Engineer: The target is a Rap1a/Tai family immunity protein from Enterobacterales: MKRLIFAVALSVVTFHCSAYDGNDLYTWAKEYKNDSDGRYVQQGFYMGYVTASASYTEIQGRICPPQHTKNEQYFDIVYAYLKDHPATRTDDALIIIEKSLMEVWPCRKP
The starting design is a 71-residue minibinder: SKFLKFLNSKEFKKFFASMMYNFLNKPGGPSEDEILKLLDTLDLDEKDREKMFYMFMGFLEFFEEIKRRSS

The predicted pose of the binder on its target:
């Protein structure tokens, strides 16, 4: 009993629920994009997770969106990146969100 | 949609900025009462209220994850 608990605790160190990856994010993003009736958990979670991450990234000065940006542009940009870059879906979800937004809205001199 | 129009409103942007500040500066994030109070102040139909609730869950998860990565 104690040995099983100890072994489980050691195993959890390598894959415990501390981070989502692009596969998780893409699953939620597809429900958002399809506007799936009755699938509000994943739709809302996607929109909330992306909104918070994008705002945090912007406050850090890592992206420079235009003045007229709509929230759905953030959701659609992240979705399109995941759709077009399947090999990157094993990357950290927050890194994917930041990278996809930085690609379209870099903070470069005009 | 009317939900996306609300998300782009000045009212929501102010609301979100206040929530982000509170999440980043308080241990453990917002209380259940704070979340319920915020939902009660929003004039959304039942479908959009449900989406907004799960948006708050997405907010909470992001901020807890950032705090976890910072500790």
């Amino acid at each position: 009993m104690k040995r099983l608990i100890f072994a489980v605790a050691l195993s959890v160190v390598t894959f415990h629920c501390s981070a989502y990856d692009g596969n998780d994010l893409y699953t939620w993003a597809k429900e958002y994009k399809n506007d799936s009736d009755g699938r509000y958990v994943q739709q809302g979670f996607y929109m909330g997770y992306v909104t918070a991450s994008a705002s945090y990234t912007e406050i850090q000065g890592r992206i420079c969106p235009p003045q007229h940006t709509k929230n759905e542009q953030y959701f659609d940009i992240v979705y399109a990146y995941l759709k077009d870059h399947p090999a990157t879906r094993t990357d950290d979800a927050l890194i994917i969100i930041e990278k996809s937004l930085m690609e379209v809205w870099p903070c470069r001199k005009p | 949609s009317k939900f996306l129009k609300f998300l782009n409103s000045k009212e929501f942007k102010k609301f979100f900025a206040s929530m982000m500040y509170n999440f980043l500066n308080k241990p453990g994030g917002p209380s259940e009462d704070e979340i319920l109070k915020l939902l009660d102040t929003l004039d959304l139909d039942e479908k959009d209220r449900e989406k907004m609730f799960y948006m708050f869950m997405g907010f909470l998860e992001f901020f807890e994850e950032i705090k976890r990565r910072s500790s």
How does it sit?

Analyst: Every structure and outcome here is computed, not measured. The binder's fourth helix lies along the target helix running from Y40 to Y56, against which binder Y54, M55, F59 and F62 pack. Binder K51 and R69 form salt bridges with target D35 and D92. The first helix reaches target N71, E72 and F75, while the second contributes F16 and M20.

Engineer: What does F16H do in that second helix?

Analyst: Predicted affinity is essentially unchanged. Histidine keeps target T51, loses A52 and hydrogen-bonds to S55, perhaps offsetting the lost packing. The starting design remains the incumbent, the best so far, on which each variant is built.

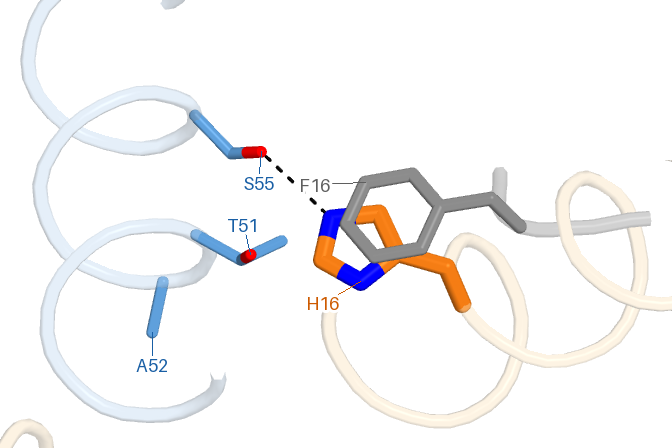
F16H beside target T51, A52 and S55, with the old side chain gray, the new one orange and target residues blue. Dashes in these pictures mark polar contacts in a single prediction; some don't hold up in repeat predictions, and the text doesn't count them.

Engineer: And F62Y/R68K?

Analyst: The predicted effect is neutral. Tyrosine meets the same target residues as phenylalanine: Y49, A52, S53, Y56 and L94. Neither side chain at binder position 68 touches the target consistently.

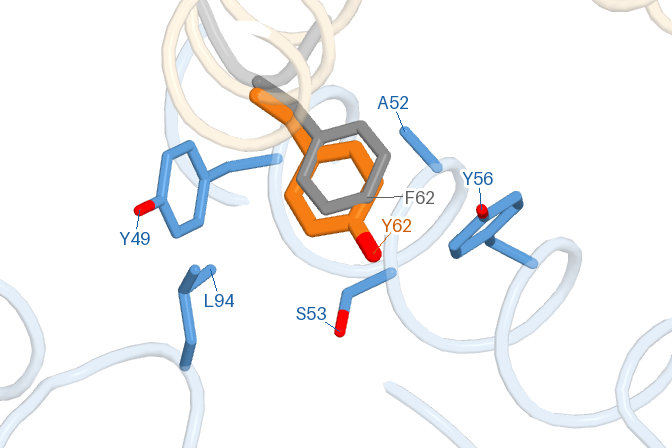
F62Y with target Y49, A52, S53, Y56 and L94.

Engineer: What about L7I/Y54L?

Analyst: The modelled interaction gets weaker. Binder I7 preserves the backbone hydrogen bond to target N71, and L54 keeps target V41 and G44 while adding Y40. Losing the ring may matter, but the contacts show no clear cause, and either mutation could be responsible.

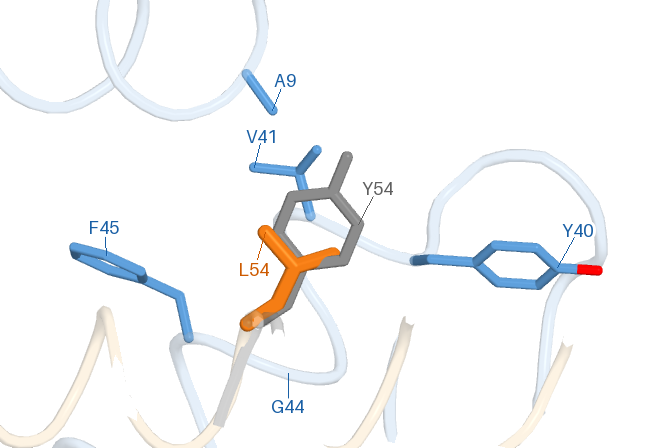
Y54L near target Y40, V41 and G44, with the old binder overlaid on the new pose.

Engineer: How does L24F/K47R fare?

Analyst: It leaves predicted affinity about level. Binder F24 reaches target Y56, and R47 adds a salt bridge to target D35 while staying against Y40. Extra contacts need not bring a gain.

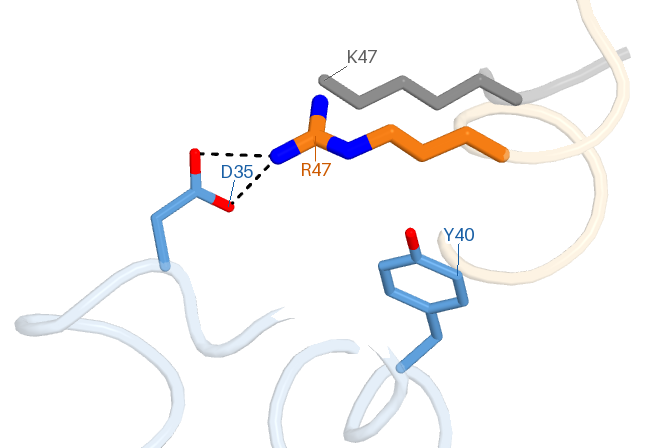
K47R with target D35 and Y40.

Engineer: Suppose the mutation is Y54E.

Analyst: Predicted affinity decreases sharply, and the binder cannot be placed reliably. Tyrosine covers target V41 and G44, so a carboxylate there would probably lose water without finding a partner.

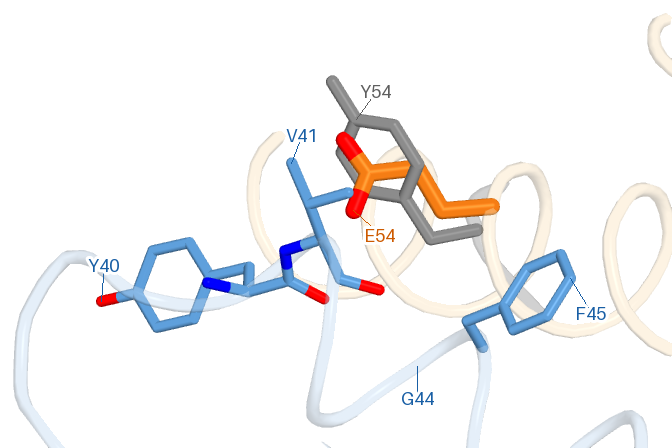
Y54E overlaid on the earlier pose, near target Y40, V41, G44 and F45.

Engineer: And Y54T/F59D?

Analyst: The predicted effect is strongly negative, with the pose again uncertain. Threonine offers far less surface than tyrosine, and aspartate brings charge where binder F59 meets target G48 and T51. Both are plausible causes.

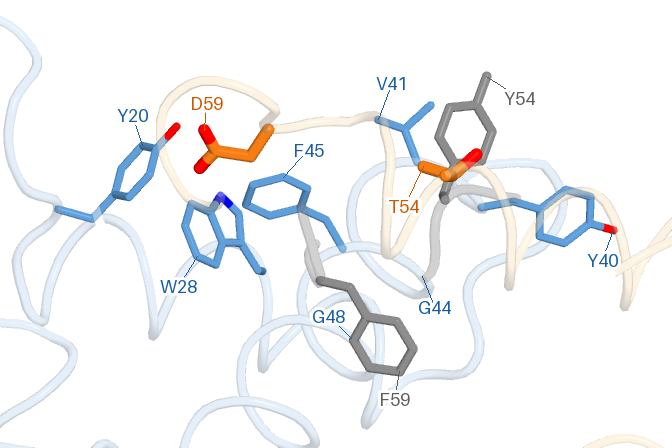
Y54T/F59D overlaid on the earlier pose, near target V41, G44, F45 and G48.

Engineer: What happens with Y54I alone?

Analyst: Predicted affinity decreases. Isoleucine retains target V41 and G44 and adds F45, so hydrophobicity alone seems insufficient. A flat ring may fit better over the glycine, and branching next to the backbone is less favorable in a helix.

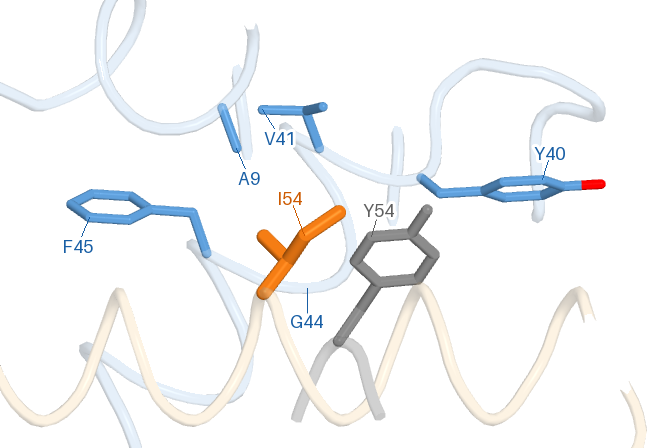
Y54I with target V41, G44 and F45.

Engineer: How about M55R/E61R?

Analyst: The modelled interaction gets much weaker, and the binder shifts. Its M55 lies against target G44, M47 and G48, whereas R55 meets only Y40. Of the target's Y20, F45 and Y49, binder R61 retains just F45. The nonpolar patch under methionine probably rejects a bulky charge, though two things change at once.

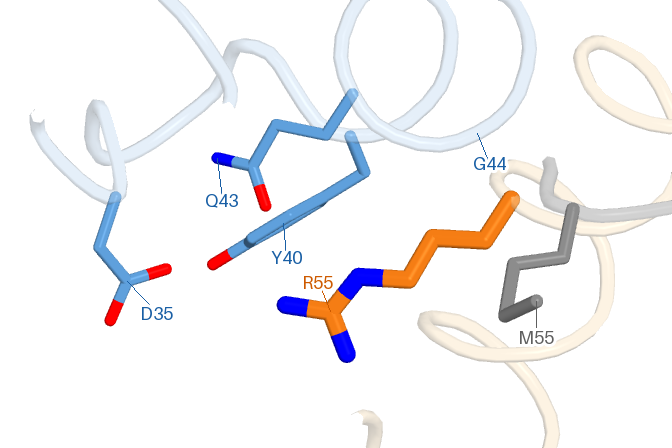
M55R near target Y40, Q43 and G44, with the old binder overlaid on the new pose.

Engineer: Then E61R/F62N?

Analyst: Predicted affinity holds about steady. Binder R61 hydrogen-bonds to the target's S18 backbone. Binder N62 gives up target Y56 and L94 but hydrogen-bonds to S53 and the Y49 backbone. Since E61R is tolerated here, M55R becomes the likelier cause of the previous loss.

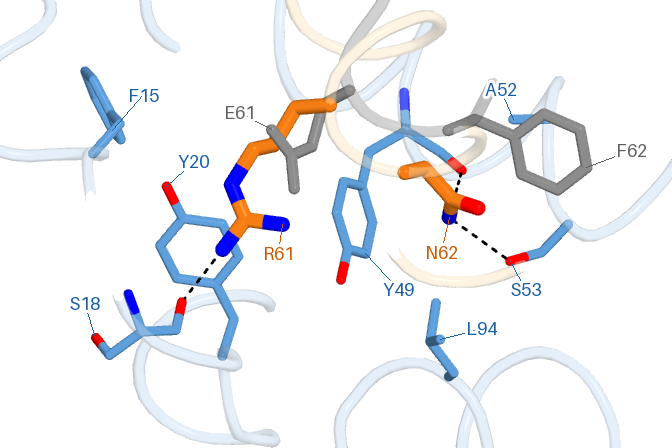
E61R/F62N near target S18, Y20, Y49 and S53, with the old binder overlaid on the new pose.

Engineer: What does E65I change?

Analyst: The predicted effect is negligible. Isoleucine rests on target Y20, removing both a hydrogen bond to target Y49 and a like charge near target D92. Those changes may cancel.

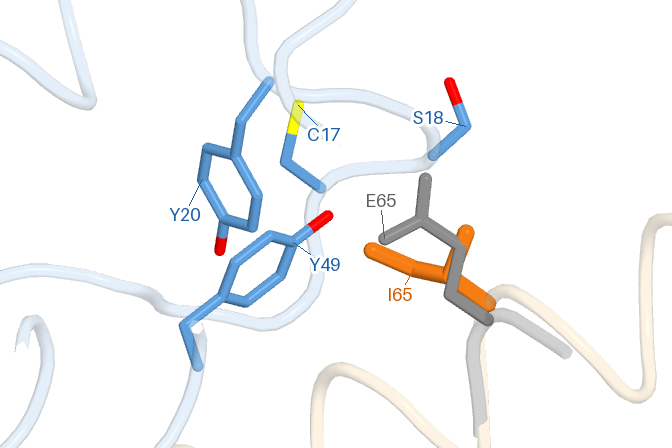
E65I near target Y20 and Y49, with the old binder overlaid on the new pose.

Engineer: And E65Q?

Analyst: The modelled interaction is about as strong as before. Glutamine removes the charge yet keeps the bond to target Y49, suggesting that repulsion from D92 costs little. The starting design is still the incumbent.

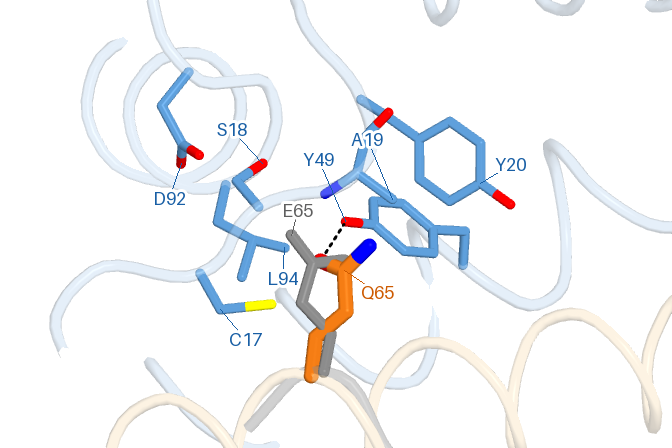
E65Q with target Y20, Y49 and D92.

Engineer: What about G58A, in the fourth helix?

Analyst: Predicted affinity increases, making this the new incumbent. Glycine only grazes target F45, G48 and Y49, while alanine nestles against all three. Its methyl group probably fills a small gap and may steady the helix. Binder K51 and E61 also gain hydrogen bonds to target Q43 and Y20, respectively.

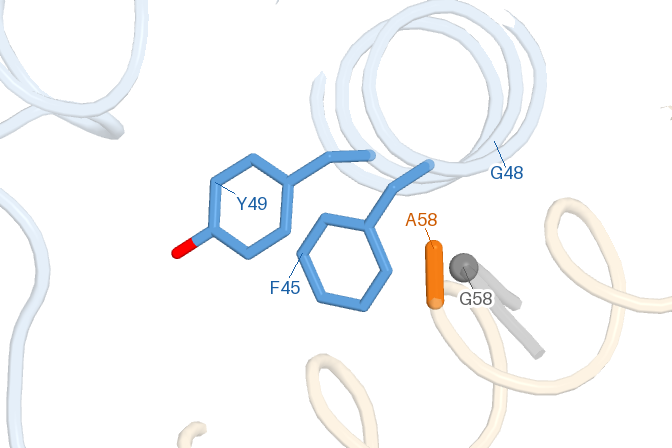
G58A with target F45, G48 and Y49.

Engineer: With A58 in place, how does K51R/F62I do?

Analyst: There is no appreciable predicted effect. Arginine preserves the salt bridge to target D35 and the bond to Q43, but leaves M47. Isoleucine holds target Y49, A52 and L94 while losing S53 and Y56.

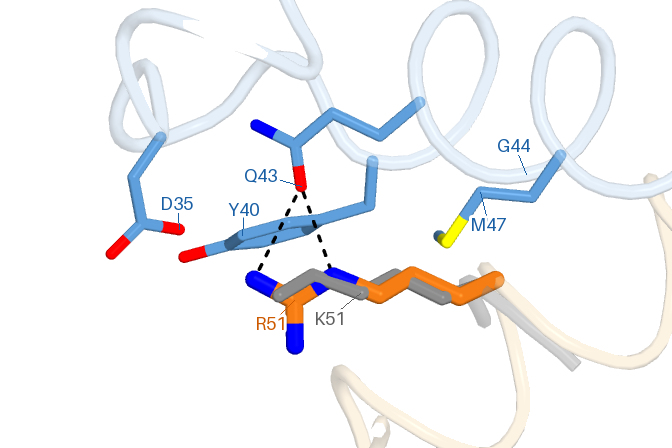
K51R with target D35, Y40, Q43 and M47.

Engineer: And E50M/Y54H?

Analyst: Predicted affinity stays near the incumbent's. Binder M50 leans on target Y40 as glutamate does, and H54 still covers target V41 and G44. That fits a preference for a flat ring at 54, although M50 could mask a cost.

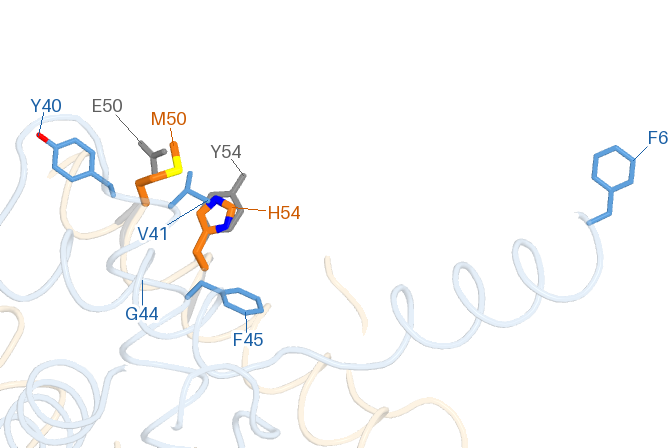
E50M/Y54H with target Y40, V41 and G44.

Engineer: What follows from F16K/F62M?

Analyst: The modelled interaction gets far weaker. Binder K16 touches target T51 in place of A52 and S55, and M62 loses target Y56. Other variants tolerate losing Y56 at that position, so I suspect lysine's charge on an uncharged surface, but neither mutation is isolated.

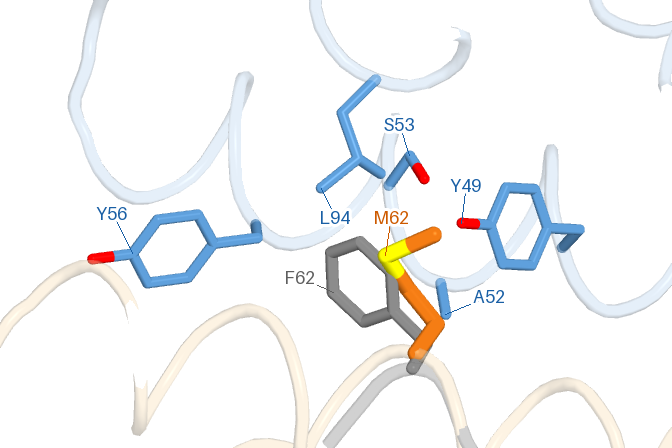
F62M with target Y49, A52, S53, Y56 and L94.

Engineer: How does A58F compare?

Analyst: The predicted effect is strongly negative. The ring reaches target Y20 and W28 but loses G48, while binder Y54 leaves target G44 and binder E61 leaves target Y20. Phenylalanine is probably too large and pries the helices apart.

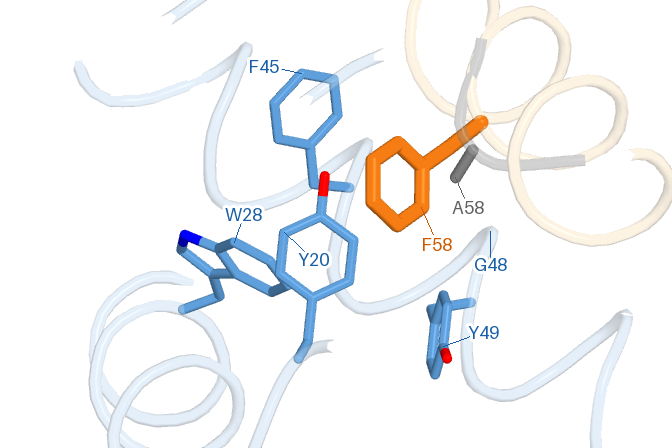
A58F with target Y20, W28, F45, G48 and Y49.

Engineer: And P27G/F59A?

Analyst: The modelled interaction gets stronger, so both mutations join the incumbent. Binder position 27, in a loop, has no lasting target contact either way. Binder F59 presses on target G48 and T51, whereas A59 only brushes G48 and A52. Binder F16 now trades target S55 for T51, and binder F63 reaches target A52. Less bulk may let these neighbors settle, but the loop change could also contribute.

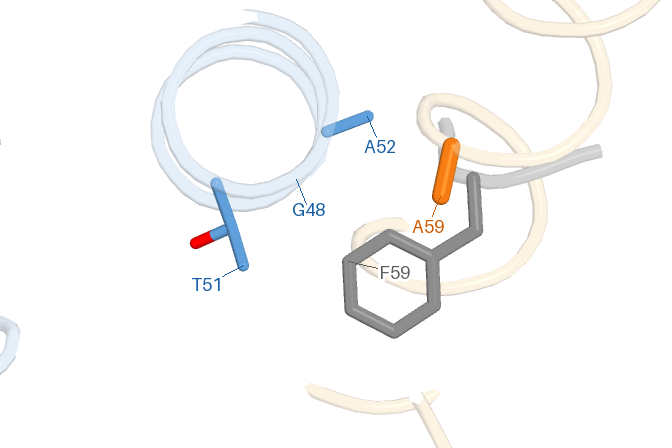
F59A with target G48, T51 and A52.

Engineer: Which design is best overall?

Analyst: The one carrying P27G/G58A/F59A, with a confidently modelled interface and a large predicted gain over the start: SKFLKFLNSKEFKKFFASMMYNFLNKGGGPSEDEILKLLDTLDLDEKDREKMFYMFMAALEFFEEIKRRSS

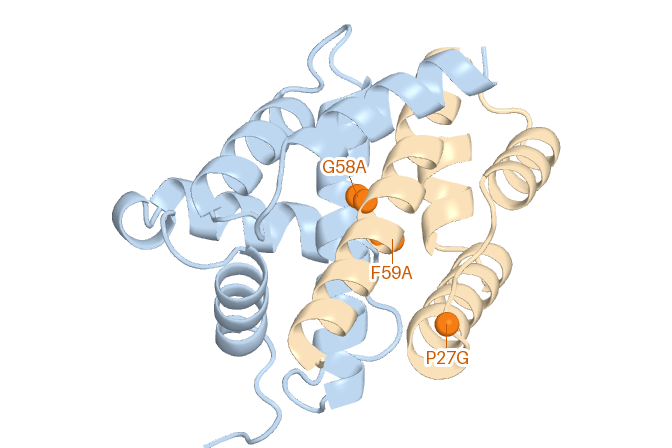
The final complex, with the target pale blue, the binder pale orange and side chains that differ from the start as orange spheres.

Engineer: What does this target want from a binder?

Analyst: The predictions favor a helix fitted closely over target G44, G48 and A52. On the binder, that means alanine at 58, where glycine seems too small and phenylalanine too large, and alanine at 59, supported only together with G27. They favor a flat ring at 54, methionine at 55, an uncharged ring at 16 and a positive side chain at 51 facing target D35. Binder positions 61, 62 and 65 accept several substitutions without gain. The changes to avoid are bulk at 58, aliphatic or acidic side chains at 54 and, less certainly, charge at 16, 55 or 59.